# Fitting a helical minibinder to a DUF192 protein

A protein surface that mixes aromatic rings, sulfur-containing side chains and polar groups poses a chemical problem: a binder must match its shape while compensating for the water it strips from polar atoms. The site considered here, on a DUF192 domain-containing protein from Methanococcus voltae, spreads such groups across helix, strand and loop.

Target sequence: MSNSNKDCFEDNYYKILDDNILNNEFPKVTIFDNLMENNVKNDINNNKTLKINGKNFKVLYASNFVDRALGLMFRDINYDEALVFKYIFRKIHVHTCFMKYPIYIIFLNDDKVVDFTYLKPWSTYQSKEYSNMMVEFKDASLKN

Starting minibinder, 79 residues: HKRIKKIAKLIKEVKDIIKKLKKIPKKERIEFMKAMIKAIQYVLDNPDDFDGLDELVIEFLQYALEYLKKQLKKIEKKQ

The two are predicted to dock like this:
Amino acid sequence: MSNSNKDCFEDNYYKILDDNILNNEFPKVTIFDNLMENNVKNDINNNKTLKINGKNFKVLYASNFVDRALGLMFRDINYDEALVFKYIFRKIHVHTCFMKYPIYIIFLNDDKVVDFTYLKPWSTYQSKEYSNMMVEFKDASLKN
Amino acid sequence: HKRIKKIAKLIKEVKDIIKKLKKIPKKERIEFMKAMIKAIQYVLDNPDDFDGLDELVIEFLQYALEYLKKQLKKIEKKQ
């Protein structure tokens, strides 16, 4: 039994994300964590996830000062993980210096997606709209 | 001394990047190094525009910029 069908689904997923960027469309994001004041007592596992275009991602917060400063510089995350940054409402300016892979970045005003981009390593980008949260995740279609 | 150890680790990562770049053709290597320099310079020239730039990161970026510029000059002189 080959994995070709599973690989096709992942390739389509990232192809759709690329089409979203080209067409100035935003992915659909559903947030299941405490960031949106969810009922914490109903979440016994205390697992924080979000869903992007139907795919579940495990949330990693950039919560301490060093994690916020370094981001994904010289680091790696799994293809089912997303690094989440929260900040004071602004047009945030990000860089990918010293990153080893490209990333998708979703910018949110609370739970509303307001900007979406794809950055190669050694690039900079300023969000087109004001936001207070961004979500960074990898492009699994570039495996090998 | 804790700060110095952390900077030394980051500097080692920069040197490893340069070492890996030797595996690609010279023209592409120069182009990539110029892109790296441009990106770092832009961040350092606009520090208030970027969140998370504490003193440690700024010191590291300054070192990395100077190191990359020196390496680029060496490669271009061999032409």

Each round introduced one or more mutations into the template, meaning the best binder so far. All structures and effects on binding were computed predictions, and none was measured.

## The first two helices and the loop beyond

Round 1 combined K to R at position 6, M to L at position 36 and D to N at position 48, and was predicted to impair binding. These positions lay in helix 1, helix 2 and the following loop, respectively. Neither the starting binder nor the variant could be placed reliably on the target, so contacts offered no explanation. The template was unchanged.

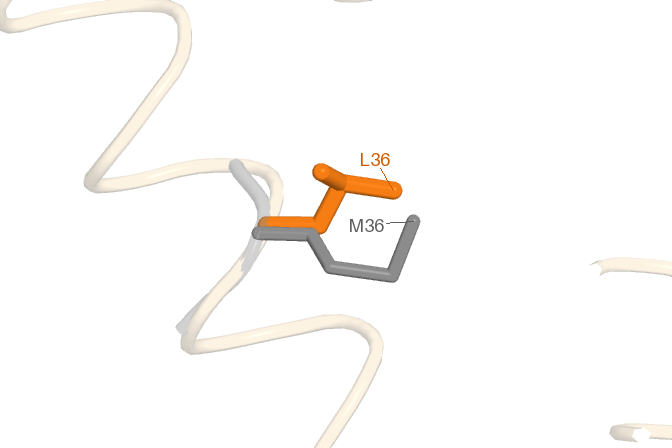
M to L at position 36, with the old binder laid onto the new pose, the old side chain gray and the new orange; target residues, blue in close-ups, are too distant to appear here. Throughout, dashed lines are the polar contacts of just the one model drawn; some don't hold up in repeat predictions, and the text doesn't count them.

In round 2, D to Q at position 51 and D to N at position 54 were together predicted to improve binding. The binder now adopted a defined position, with its loop residues Q51 against target I92 and N54 against target F65. Removing two negative charges may have made the loop easier to bury beside these nonpolar groups, although the individual contributions were not separated. This variant became the template.

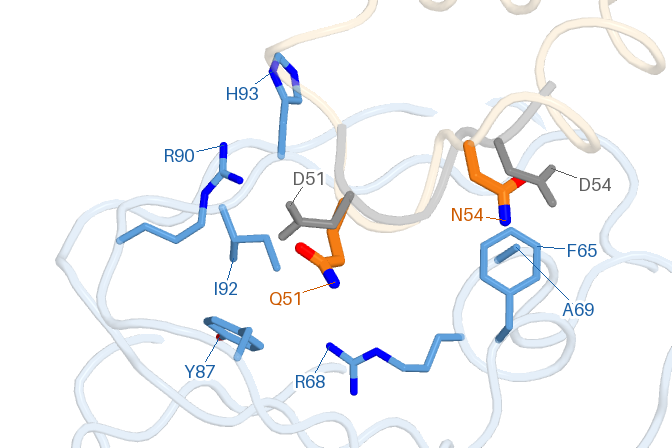
D to Q at position 51 and D to N at position 54, with target residues including F65, I92 and H93.

## Helix 2 and the surface from target H95 to W122

Round 3, I to F at position 40, was predicted to diminish binding sharply. The isoleucine in helix 2 had rested against target F98 and W122, whereas the variant had no reliable placement. A rigid, larger ring probably could not fit the same space, even among aromatic neighbours. I40 was retained.

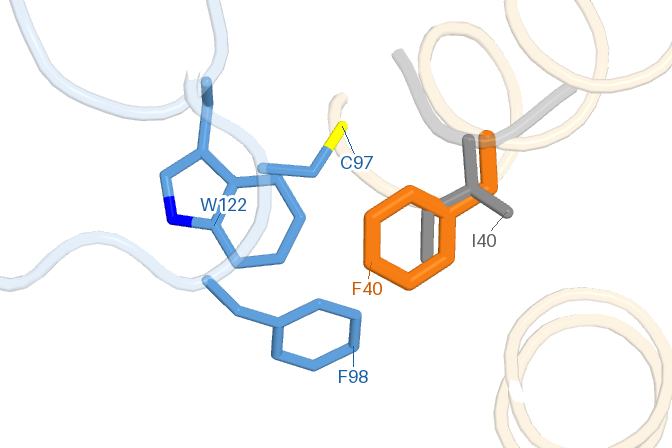
I to F at position 40, with the variant laid onto the earlier pose beside target C97, F98 and W122.

The mutation in round 4, V to T at position 43, was predicted to be deleterious. Valine, also in helix 2, had touched target H95, and with threonine the arrangement of the complex became uncertain. Because the two side chains are similar in shape, the likely cost was burying a hydroxyl in place of a methyl group. The mutation was discarded.

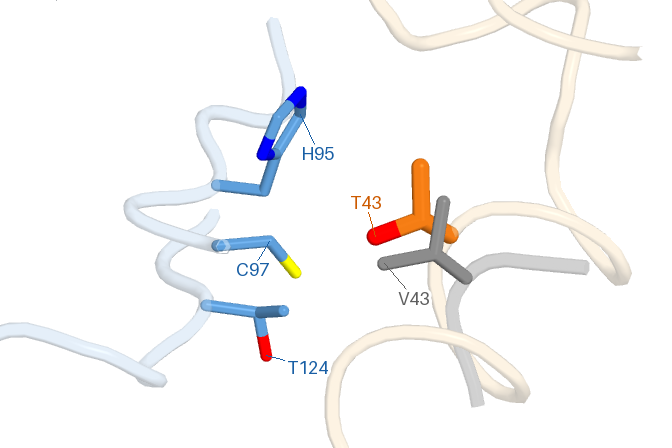
V to T at position 43, near target H95, C97 and T124.

## Helix 1 and the region around target F74

Round 5 paired I to Y at position 17 with V to L at position 43, a combination predicted to boost binding. In helix 1, I17 had contacted target F98. Tyrosine kept that contact, reached target F74 and W122, and formed hydrogen bonds to W122 and the backbone of target M99. Binder L43 extended from target H95 to C97, while binder L61 lost its contact with target F98.

Tyrosine plausibly suited this region because it offers both a ring for packing and a hydroxyl for polar partners, but the longer leucine could also have contributed. Both mutations were carried forward.

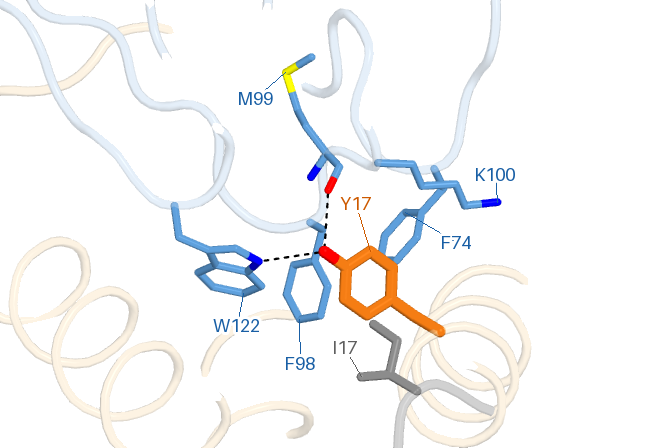
I to Y at position 17, among target F74, F98, M99, K100 and W122.

E to M at position 13, in round 6, was predicted to be beneficial. Both side chains lay against target F74, but methionine presumably made a better neighbour for the ring than a charged carboxylate did. Binder V14 gained contact with F74 as binder L10 lost it, and binder F60 reached target L70. M13 entered the template.

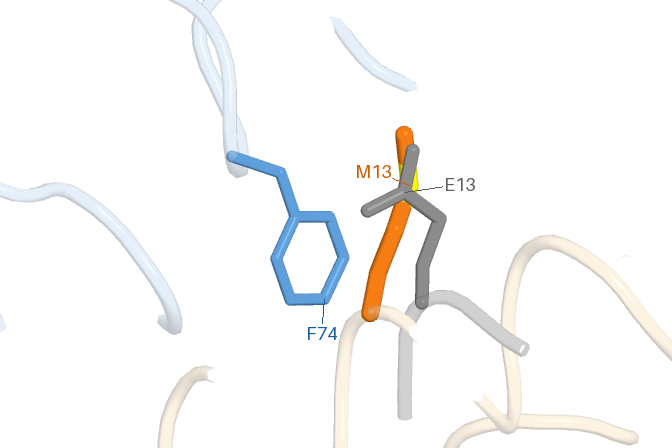
E to M at position 13, beside target F74.

## The binder loop and the target strands

Round 7 changed F to I at position 50 and was predicted to be harmful. From the loop after helix 2, phenylalanine had spanned target H93, V94, H95 and T124. Isoleucine reached only the histidines, and binder F60 lost target L70. The smaller side chain apparently covered the strands less well, and the template kept F50.

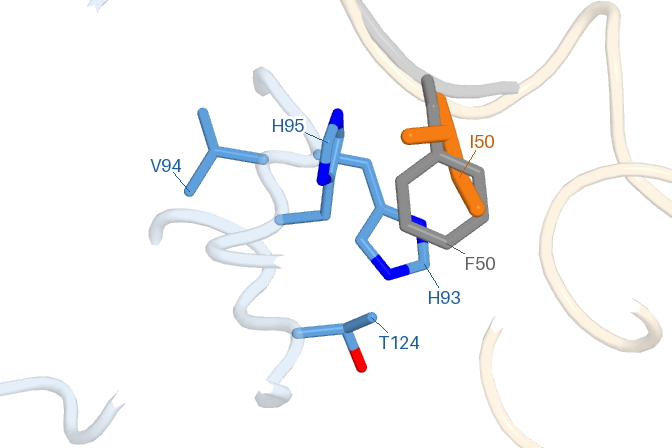
F to I at position 50, with target H93, V94, H95 and T124.

## The helical faces and their periphery

For round 8, L to I at position 10 and I to E at position 24 were predicted to impair binding severely. Binder L10 had touched target L70, while the loop residue I24 had no consistent partner on the target. The variant lacked a dependable binding arrangement. Branching near the backbone may have disturbed helix 1, or the new charge may have unsettled the loop, but the two effects could not be distinguished. Neither mutation was kept.

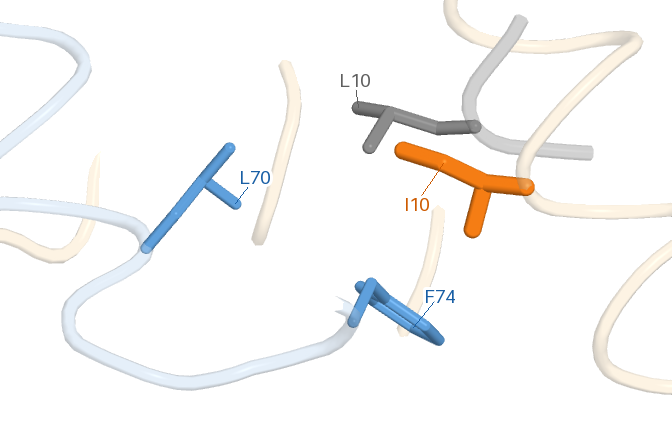
L to I at position 10, near target L70 and F74.

Round 9, K to Q at position 78, was predicted to be neutral. At this end of helix 3, neither residue made lasting contact with the target, which probably explained why the charge mattered so little. The template retained lysine.

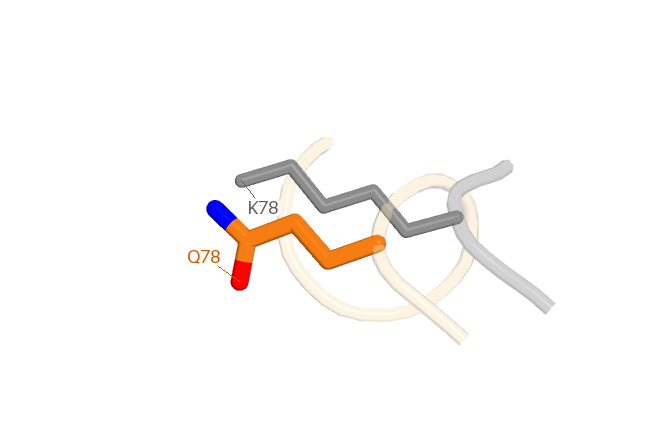
K to Q at position 78, with no target residue close enough to be drawn.

Y to W at position 17 and L to E at position 43, combined in round 10, were predicted to be strongly deleterious. Binder Y17 had packed among target F74, F98, M99 and W122, hydrogen bonding to the latter two, and binder L43 had covered target H95 and C97. No well-defined complex remained. Tryptophan is bulkier and lacks the tyrosine hydroxyl, while glutamate brought charge to a position where even threonine had been disfavoured. Either could have been responsible, and both were dropped.

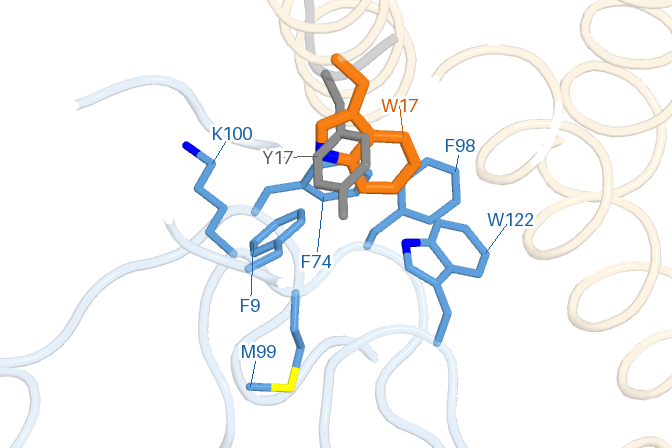
Y to W at position 17, with the variant laid onto the earlier pose near target F74, F98, M99 and W122.

## Helix 3 and the preceding loop

In round 11, F to R at position 60 was predicted to diminish binding greatly. This ring in helix 3 had sat against target L70, M73, F74 and F98, and with arginine the binder could no longer be positioned with confidence. Those nonpolar side chains probably offered too little compensation for removing water from a charged group. F60 stayed.

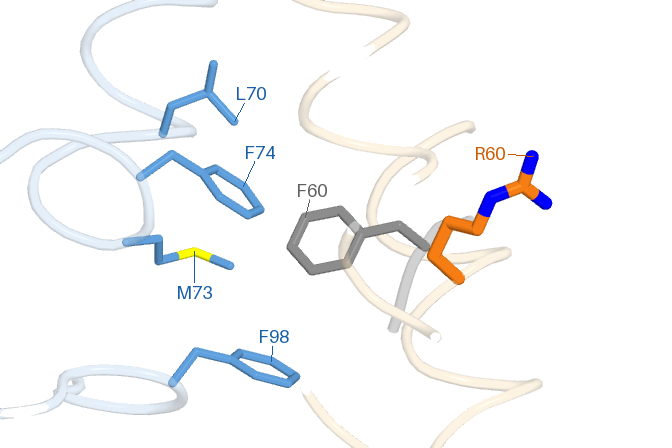
F to R at position 60, among target L70, M73, F74 and F98.

Round 12 brought together F to I at position 50, V to M at position 57 and L to F at position 61, and the set was predicted to improve binding. Binder V57 had touched target A69, whereas methionine also reached L70 and M73. Binder L61, by then back against target F98, gave way to a ring that additionally met M73, H95 and C97. As before, binder I50 gave up target V94 and T124, and binder F60 lost target L70.

Since the position 50 mutation alone had been unfavourable in the same template, the larger helix 3 residues, singly or together, probably outweighed or relieved its cost. All three were carried forward, showing how a mutation can be inherited without evidence that it helps.

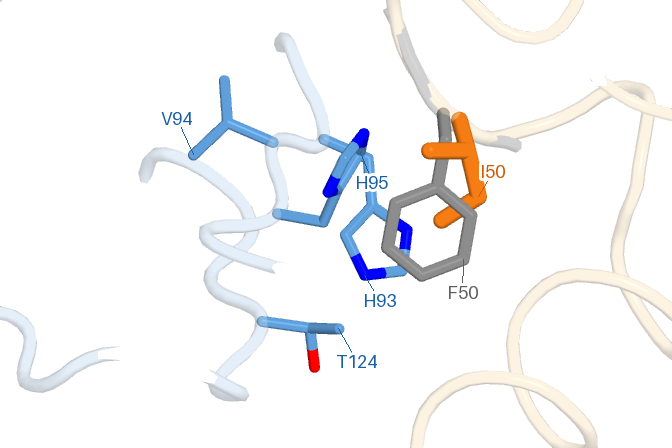
F to I at position 50, beside target H93, V94, H95 and T124.

N to Y at position 54 was predicted to be harmless in round 13, though it offered no advantage. Tyrosine kept the contact with target F65 and added A69, while binder Q51 gained target Y87 and R90. The extra contacts did not translate into a better prediction, and N54 remained.

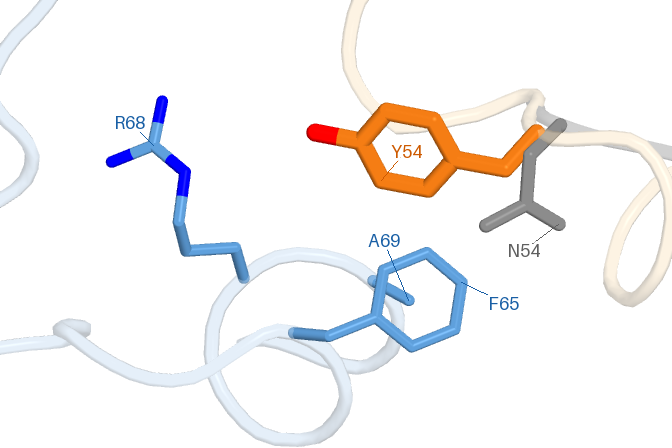
N to Y at position 54, near target F65, R68 and A69.

Round 14 tried N to P at position 54, which was predicted to be very harmful. Proline touched target F65 and A69, just as tyrosine had, so those contacts did not explain the result. However, binder Q51 lost target I92, and binder D49 now hydrogen bonded to target H93 through its backbone instead of its side chain. Proline's constrained backbone may have distorted the loop, and the mutation was rejected.

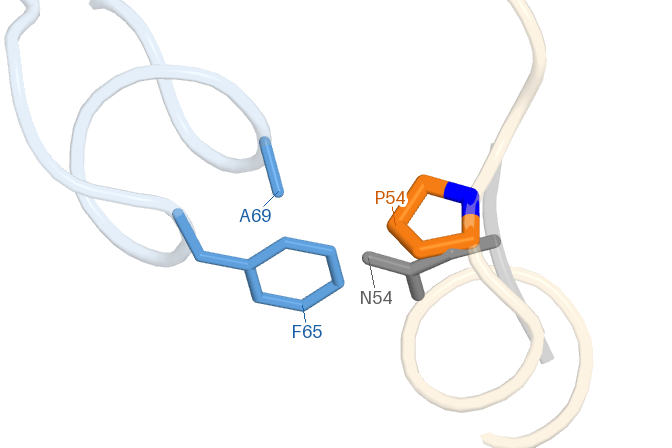
N to P at position 54, with target F65 and A69.

## The flanks of the interface

The pair in round 15, Y to D at position 42 and M to D at position 57, was predicted to impair binding markedly. Binder Y42 had lain over target H93 and T124, and binder M57 over target A69, L70 and M73. The variant found no convincing placement. Short, charged aspartates were probably poor substitutes for these larger surfaces, although the loss could not be assigned to either alone. The template stood.

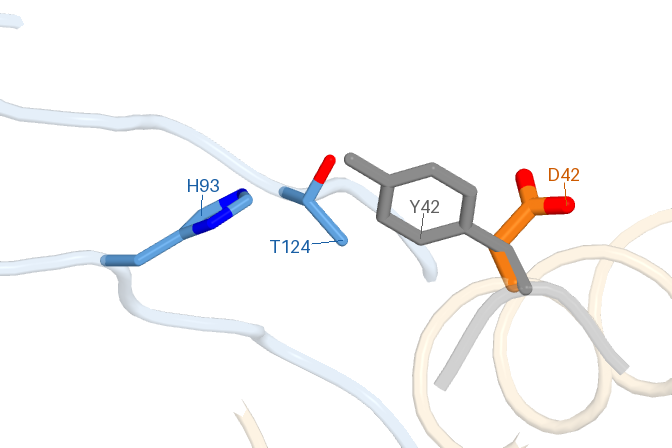
Y to D at position 42, with the variant laid onto the earlier pose beside target H93 and T124.

In round 16, M to V at position 36 was predicted to be highly deleterious. Methionine had reached from helix 2 to target W122, and its replacement left the binding geometry uncertain. Valine may have been too short to meet the ring, and its lower helix propensity could have added to the cost. M36 was retained.

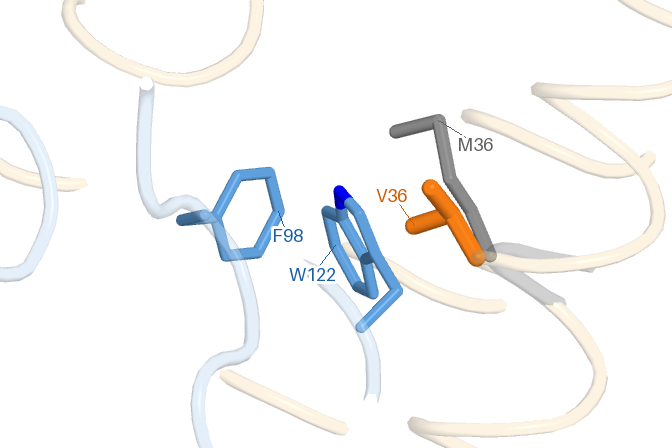
M to V at position 36, with the variant laid onto the earlier pose near target F98 and W122.

Round 17, K to M at position 6, was predicted to be helpful. Lysine had made no persistent target contact, whereas methionine settled against target V66. This probably extended the nonpolar interface toward the beginning of helix 1, and the mutation was kept.

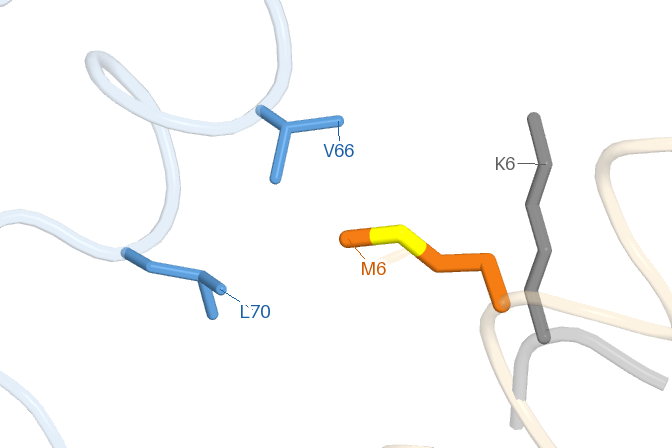
K to M at position 6, near target V66 and L70.

## The interface as a whole

The template after round 17 was the best design overall. It had a confidently modelled interface and was predicted to bind far better than the starting binder. Its new residues were M6, M13, Y17, L43, I50, Q51, N54, M57 and F61.

Final sequence: HKRIKMIAKLIKMVKDYIKKLKKIPKKERIEFMKAMIKAIQYLLDNPDDIQGLNELMIEFFQYALEYLKKQLKKIEKKQ

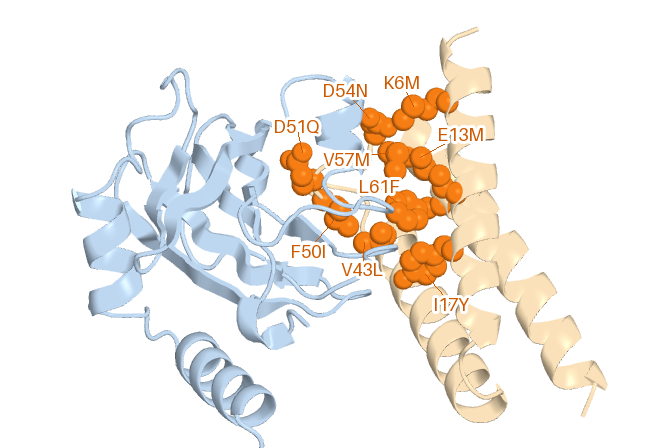
The final complex, with the target pale blue, the binder pale orange and side chains that differ from the start shown as orange spheres.

The predictions favoured a broad nonpolar face built from all three binder helices. In helix 1, M6 and L10 covered target V66 and L70, while M13 and V14 met target F74. Binder Y17 supplied a ring among target F74, F98 and W122, along with hydrogen bonds. In helix 2, F32, M36 and I40 gathered around target W122, Y42 covered target H93 and T124, and L43 met target H95 and C97. In helix 3, flexible M57 and aromatic F60 and F61 covered the region around target M73 and F98. The loop was favoured with neutral amides at positions 51 and 54, where binder Q51 paired its backbone with that of target H93.

The predictions disfavoured charge in the nonpolar face, most clearly arginine at binder position 60, as well as threonine at 43 and proline at 54. Size also mattered: phenylalanine appeared too bulky at position 40, and valine too short at 36. At position 50, the isolated comparison favoured phenylalanine over the inherited isoleucine. Overall, the modelled target preferred nonpolar side chains fitted to each local space, with polar groups placed where they could find partners.